# Nanobody substitutions against a DUF192 domain-containing protein

A lone glutamate is the only acidic residue in this site, which is rich in aromatic, aliphatic and arginine side chains. The target is a DUF192 domain-containing protein from Xanthomonadales, and the binder is a 126-residue nanobody.

Target sequence: MRVGGIYRDDQCVVPCVWRAASWWERARGLLGRPALRQGEGLLIEPCASVHTFWMGYPIDLAFLDADDRVVRTCTGVLPWRARASRGACKTLELPVGALEALSLAPGDQCTWQAS

Starting binder: QVQLVESGGGLVQPGGSLRLSCAASGFTFDDYGLKFLGWFRQAPGQGLEAVAAINTRSGSTYYADSVKGRFTISRDNSKNTLYLQMNSLRAEDTAVYYCAAAGAGGGSGLGVVIYWGQGTLVTVSS

This is the structural model for those sequences.
Amino acid sequence: MRVGGIYRDDQCVVPCVWRAASWWERARGLLGRPALRQGEGLLIEPCASVHTFWMGYPIDLAFLDADDRVVRTCTGVLPWRARASRGACKTLELPVGALEALSLAPGDQCTWQAS
Amino acid sequence: QVQLVESGGGLVQPGGSLRLSCAASGFTFDDYGLKFLGWFRQAPGQGLEAVAAINTRSGSTYYADSVKGRFTISRDNSKNTLYLQMNSLRAEDTAVYYCAAAGAGGGSGLGVVIYWGQGTLVTVSS
Repeated sequence: MRVGGIYRDDQCVVPCVWRAASWWERARGLLGRPALRQGEGLLIEPCASVHTFWMGYPIDLAFLDADDRVVRTCTGVLPWRARASRGACKTLELPVGALEALSLAPGDQCTWQAS
Repeated sequence: QVQLVESGGGLVQPGGSLRLSCAASGFTFDDYGLKFLGWFRQAPGQGLEAVAAINTRSGSTYYADSVKGRFTISRDNSKNTLYLQMNSLRAEDTAVYYCAAAGAGGGSGLGVVIYWGQGTLVTVSS
């Protein structure tokens, strides 16, 4: 799984983001790894729907369209939930509190770039 | 064309029972990449809550604490159908129930929902 950063207006706003793009990466995610810390994230593509069935803690989510534009944000999504966004083709998982700390909102354009 | 179609919802009194069915077409439950079949529900004004799941390989079942001992998830692979037997129903079980087909959660636990059904309404009211 490749690692990179999320950039907004040419500024790196999340420096350590794993990208899950192959079938195996999307199915496995971050299996056996610690919870995401601030400055970390998981970008899943293609992905417009997620569930938190086996999560042990809340998370923040951003749904992105094909142009890397945020179309929906969900803060503090509890375990045993599902979230989706019509028009999304990528889902960004962040630690809880990250959306607020970054003021990440619908309309922002956020692009993953390999390190 | 992939579809998940729920049926069996309706109005039922507290303490009653319902059996929901979810017929799948366009894929089989052993498709590569599917790890779980599950039921989610959405009560008015709330987000989607996971209710129950079954592992497509092992057949292991998992339940939200609020439904343990009352609900049973099962499947019939020959009919390509997922079931939810709901017993001892309570007013708080009132919701639209959706079936879903999903990949496994990663180490962080976040999983991809690959297919959604259209939903079936269950109303538990005197």

None of these binders has been made or tested; structures and outcomes alike are computed. Numbering is sequential along each chain, without an antibody scheme. Every substitution is made in the baseline, the best binder so far.

## 1. Gly106 to Trp, Val112 to Thr, Val113 to His

Do these CDR3 substitutions improve binding to the target?

Result: No, predicted binding is worse. Neither the start nor the variant docks reliably, so contacts cannot explain why.

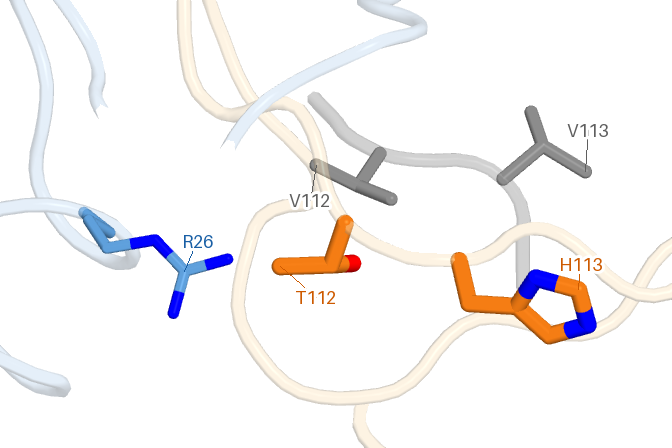
Val112 to Thr and Val113 to His near target Arg26, with old side chains gray, new ones orange and target residues blue. Dashes in these pictures mark polar contacts in a single prediction; the description keeps to bonds found in a majority of the models.

## 2. Phe36 to Leu, Gly107 to Tyr, Val113 to Leu

Is this variant expected to keep, gain or lose binding?

Result: It is expected to lose binding. The changes span CDR1 and CDR3, the placement stays uncertain, and no single substitution can be blamed.

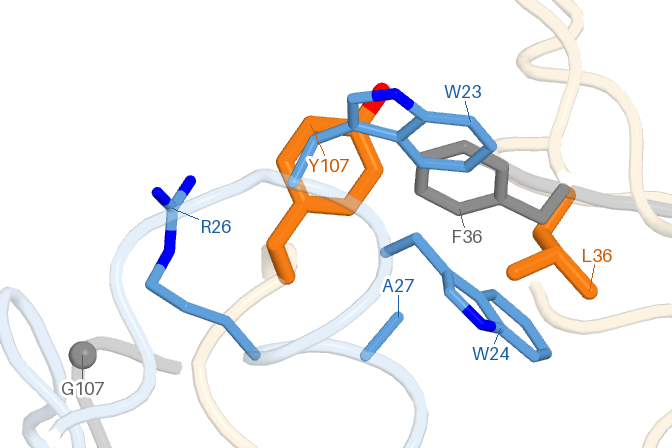
Gly107 to Tyr and Phe36 to Leu, with target Trp23, Trp24, Arg26 and Ala27.

## 3. Phe36 to Trp

How is binding affected by a larger aromatic ring in CDR1?

Result: Negatively, in the prediction. There is no dependable complex to interpret, and the start remains the baseline.

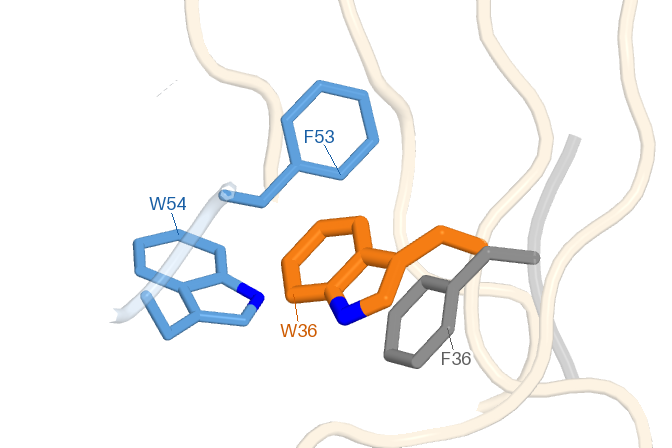
Phe36 to Trp, with target Phe53 and Trp54.

## 4. Tyr32 to Pro, Gly106 to Glu, Gly107 to Arg

Would you call this variant a stronger or weaker binder?

Result: Stronger, as modelled, and it becomes the baseline. The binder now takes a definite position, with Pro32 in CDR1 grazing target Trp23. In CDR3, Glu106 brushes target Leu31 and Trp54, and Arg107 also just reaches that tryptophan. Such light contacts suggest an effect on loop shape, though the three contributions cannot be separated.

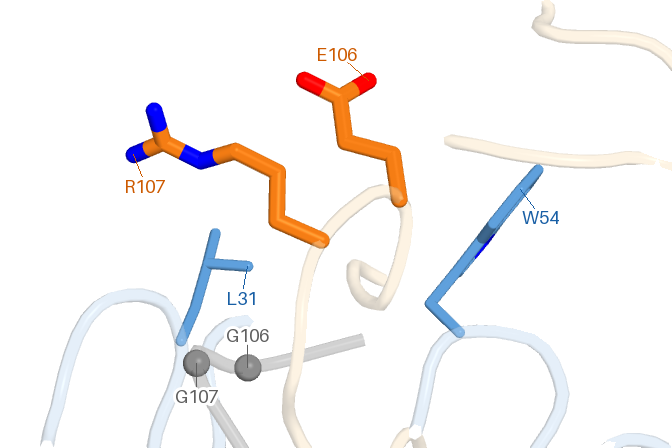
Gly107 to Arg and Gly106 to Glu, with target Leu31 and Trp54.

## 5. Gly111 to His

Does this variant lose or gain affinity relative to the baseline?

Result: It loses a great deal of predicted affinity. Gly111 in CDR3 forms a backbone-to-backbone hydrogen bond with target His51, whereas the variant has no reliable placement. Such a close approach may leave little room for a side chain.

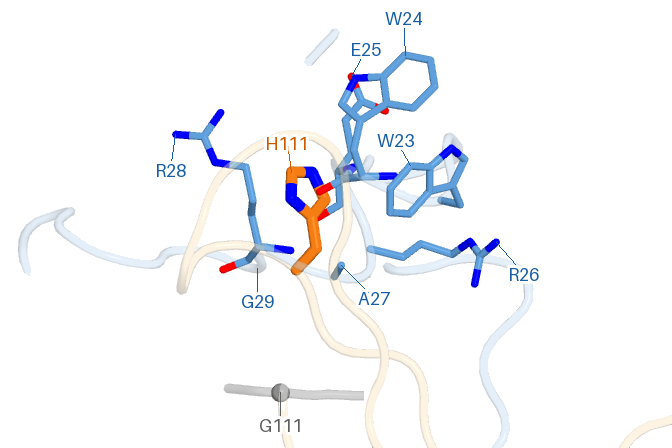
Gly111 to His, overlaid on the baseline complex, with target Trp23 through Gly29.

## 6. Gly103 to Ile

Does this CDR3 substitution improve binding, or is it a liability?

Result: It is a large predicted liability. Gly103 lightly contacts target Ala27 and His51; with isoleucine, docking becomes uncertain. A branched side chain may crowd this spot or restrict the loop's bend.

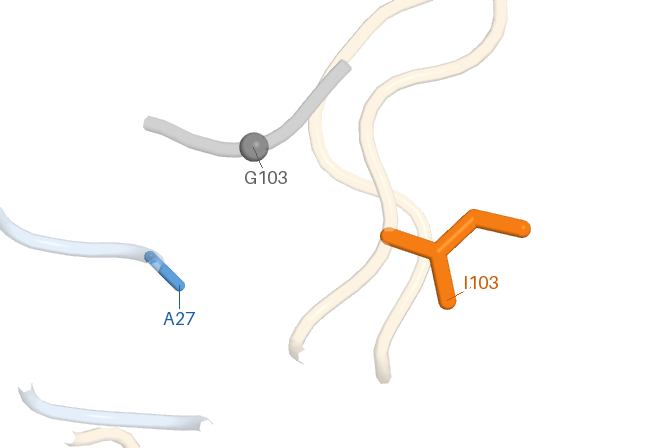
Gly103 to Ile, overlaid on the baseline complex, with target Ala27.

## 7. Tyr62 to Val, Val112 to Phe, Val113 to Gln

Do these substitutions improve binding?

Result: No, computed binding is far worse. In the baseline, Tyr62 in CDR2 rests on target Phe53 and Trp54, and Val112 on target Arg26, Ile44 and Cys47. Binder Val113 pairs its backbone with target Ser49 and lies against target His51. The variant has no settled position, and any of the three changes could be responsible.

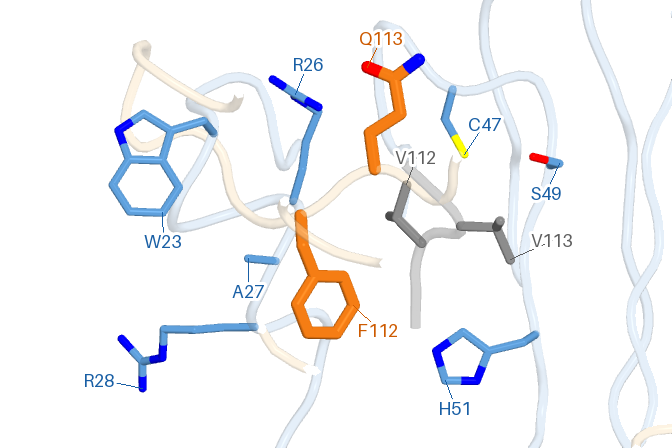
Val112 to Phe and Val113 to Gln, with target residues including Arg26, Cys47, Ser49 and His51.

## 8. Ser108 to Thr

Should this variant keep, gain or lose binding?

Result: It is expected to keep it, and the baseline retains serine. Both side chains skim target Leu30, Leu31, Gly32 and Trp54, with serine also reaching target Met55. This loosely engaged CDR3 position seems to tolerate an extra methyl group without benefit.

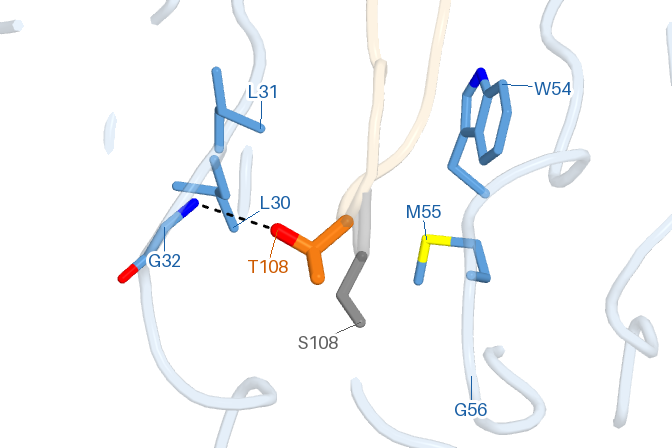
Ser108 to Thr, with target Leu30 through Gly32 and Trp54 through Gly56.

## 9. Glu106 to Ser

How does a small, uncharged residue here affect binding?

Result: Positively, by prediction, and serine is carried forward. Ser106 settles against target Leu31, which glutamate only brushes. Hydrogen bonds appear from the binder's Gly103 backbone to target His51, between the backbones of binder Arg107 and target Gly56, and from binder Ser108 to the target's Leu30 backbone. Although binder Leu110 loses its packing against target Thr52, serine probably lets the loop seat more closely.

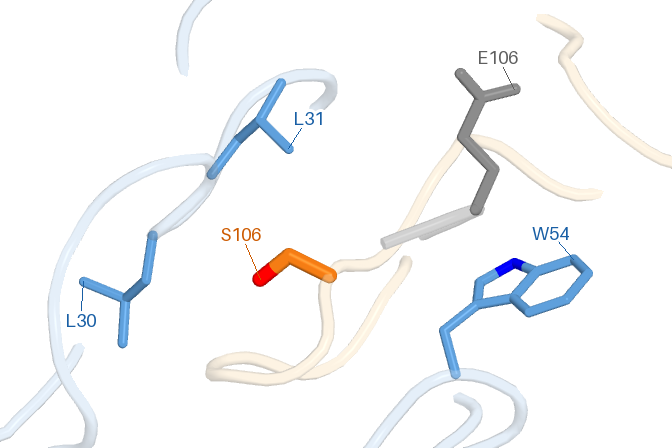
Glu106 to Ser, with target Leu30, Leu31 and Trp54.

## 10. Val112 to Met, Val113 to Phe

With both valines enlarged, is the binder stronger or weaker?

Result: Much weaker, as modelled. Val112 sits against target Arg26, Ile44 and Cys47, while Val113 lies along the target strand from Ser49 to His51, backbone-bonded to the serine. The variant no longer docks convincingly, possibly because of bulk at either position.

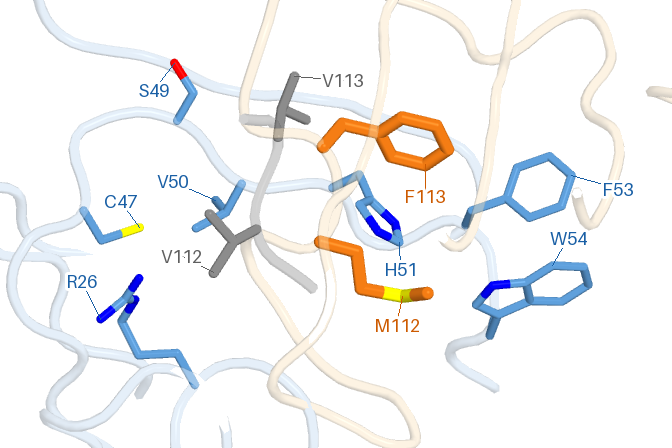
Val112 to Met and Val113 to Phe, with target residues including Arg26, Cys47 and Ser49 through His51.

## 11. Val113 to Phe

Does this substitution alone lose or gain affinity?

Result: Predicted affinity falls sharply. Phenylalanine by itself is enough to unsettle the binder's placement. Valine is compact and favors extended backbones, which plausibly suits its fit along target Ser49, Val50 and His51.

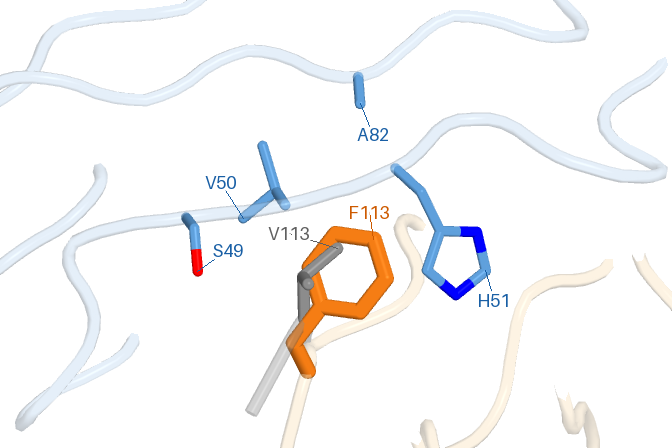
Val113 to Phe, with target Ser49, Val50, His51 and Ala82.

## 12. Gly109 to His

Does this CDR3 substitution improve binding, or is it a liability?

Result: It greatly improves predicted binding and joins the baseline. Glycine makes only glancing contact with target Leu30, Met55, Tyr57 and Glu93. Histidine nestles against target Leu30 and Leu36 and hydrogen-bonds to the target's Pro34 backbone and Glu93, the lone glutamate. Its polar ring appears to suit this mixed pocket, outweighing the lost bond from binder Ser108 to target Leu30.

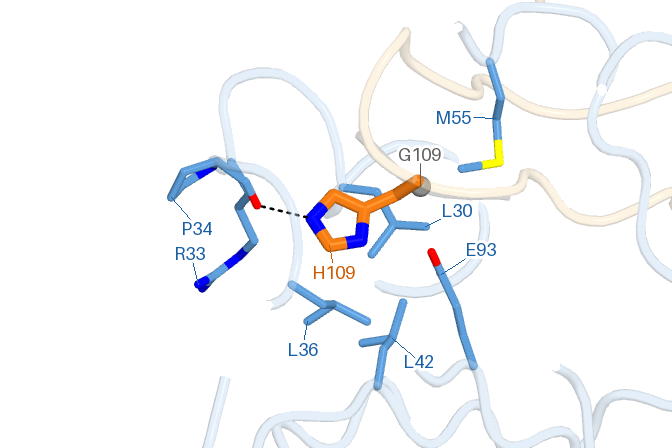
Gly109 to His, with target residues including Leu30, Pro34, Leu36 and Glu93.

## 13. Tyr62 to Ser, Val112 to Met

Does this pair improve binding?

Result: Yes, in the prediction, and both are kept. Ser62 maintains tyrosine's contact with target Phe53 and Trp54. Met112 still meets target Arg26 and Cys47 but gives up Ile44, while binder Ile114 gains packing against target Trp23. A shift in the loop may explain the gain, but neither substitution is tested alone.

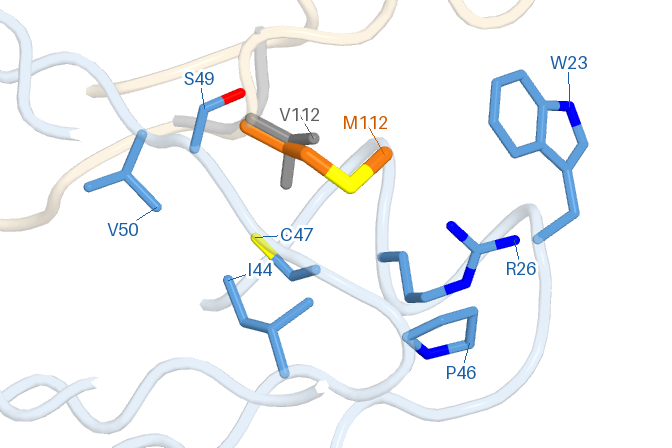
Val112 to Met, with target residues including Trp23, Arg26, Ile44 and Cys47.

## 14. Gly111 to Asn

Is this variant likely to keep, gain or lose binding?

Result: It is expected to lose heavily. Asparagine preserves the backbone bond to target His51, packs against that residue and bonds to target Glu93; binder Phe40 also gains contact with target Phe53. However, binder His109 loses its bond to that glutamate, Gly103 its bond to target His51, and Leu110 its packing against target Ile59. As with histidine here, a side chain seems to disturb the surrounding loop.

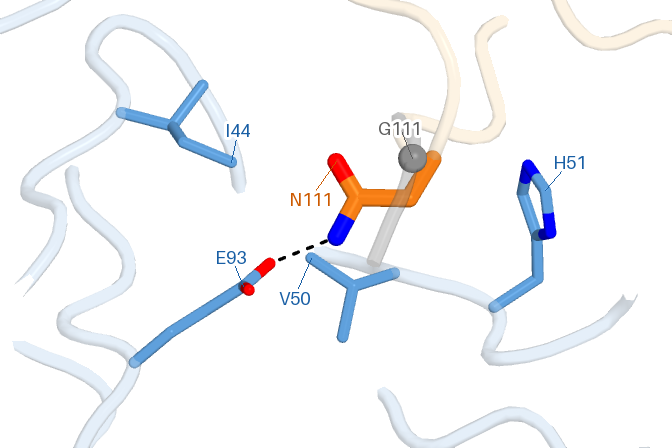
Gly111 to Asn, with target Ile44, Val50, His51 and Glu93.

## 15. Ala104 to Lys, Gly111 to Leu

How is binding affected by these CDR3 substitutions?

Result: Very negatively, as computed. Ala104 pairs backbones with target Ala27 and rests on target Leu31, while Gly111 pairs with target His51. The variant cannot be placed reliably. Crowding at position 111 would fit the earlier variants, though lysine may contribute.

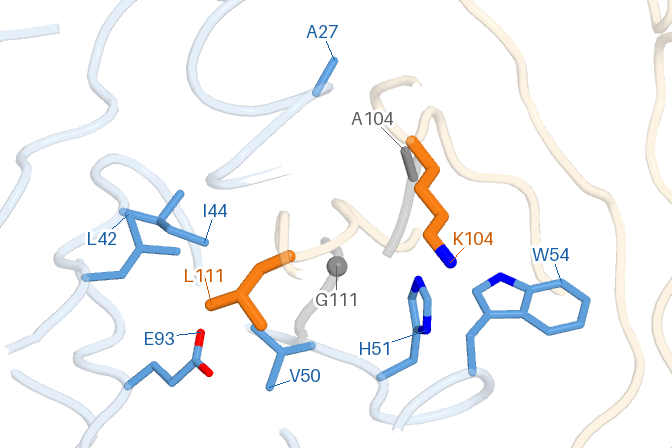
Ala104 to Lys and Gly111 to Leu, with target residues including Ala27, His51 and Glu93.

## 16. His109 to Phe

Would a nonpolar ring here make a stronger or weaker binder?

Result: Weaker, by prediction. In this baseline, His109 contacts target Leu30, Ala35 and Leu36, and hydrogen-bonds to target Glu93 and the backbones of Arg33 and Pro34. Phenylalanine instead lies against target Arg28 through Leu31 and Leu42. Binder Ser106 also loses a backbone bond to target Met55, and binder Ile114 its packing against target Trp23. Hydrophobic contact apparently cannot replace histidine's polar bonds.

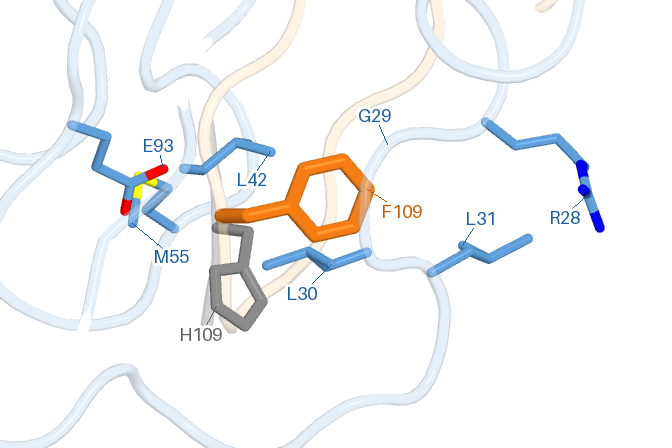
His109 to Phe, with target Arg28 through Leu31, Leu42, Met55 and Glu93.

## The best design

Variant 13 is the best overall, with a confidently modelled interface and far better predicted binding than the start. It carries Pro32, Ser62, Ser106, Arg107, His109 and Met112.

Final binder: QVQLVESGGGLVQPGGSLRLSCAASGFTFDDPGLKFLGWFRQAPGQGLEAVAAINTRSGSTSYADSVKGRFTISRDNSKNTLYLQMNSLRAEDTAVYYCAAAGAGSRSHLGMVIYWGQGTLVTVSS

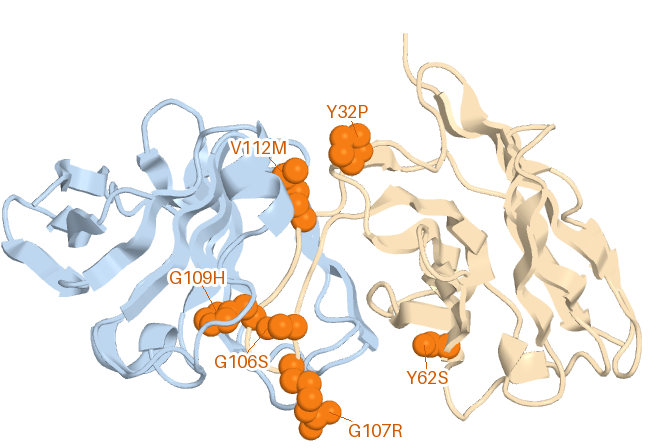
The final complex, with the target pale blue, the binder pale orange and side chains that differ from the start as orange spheres.

## What this target wants

The predictions favor a CDR3 that pairs with the target's Ser49 to His51 strand, using glycine at binder position 111 and a compact valine at 113. They also favor histidine at 109, whose ring both packs and reaches target Glu93, serine over glutamate at 106, and glycine over isoleucine at 103. Position 108 accepts serine or threonine. Binder Pro32, Ser62, Arg107 and Met112 are supported only in combinations.

Nonpolar contacts complete the modelled interface: binder Leu110 against target Val50 and Ile59, binder Phe36 against target His51, Phe53 and Trp54, and the framework against target Trp80 and Ala82.

The predictions disfavor adding a side chain at 111, bulk at 103 or 113, and a ring without hydrogen-bonding groups at 109. New contacts at one position need weighing against those lost along the rest of the loop.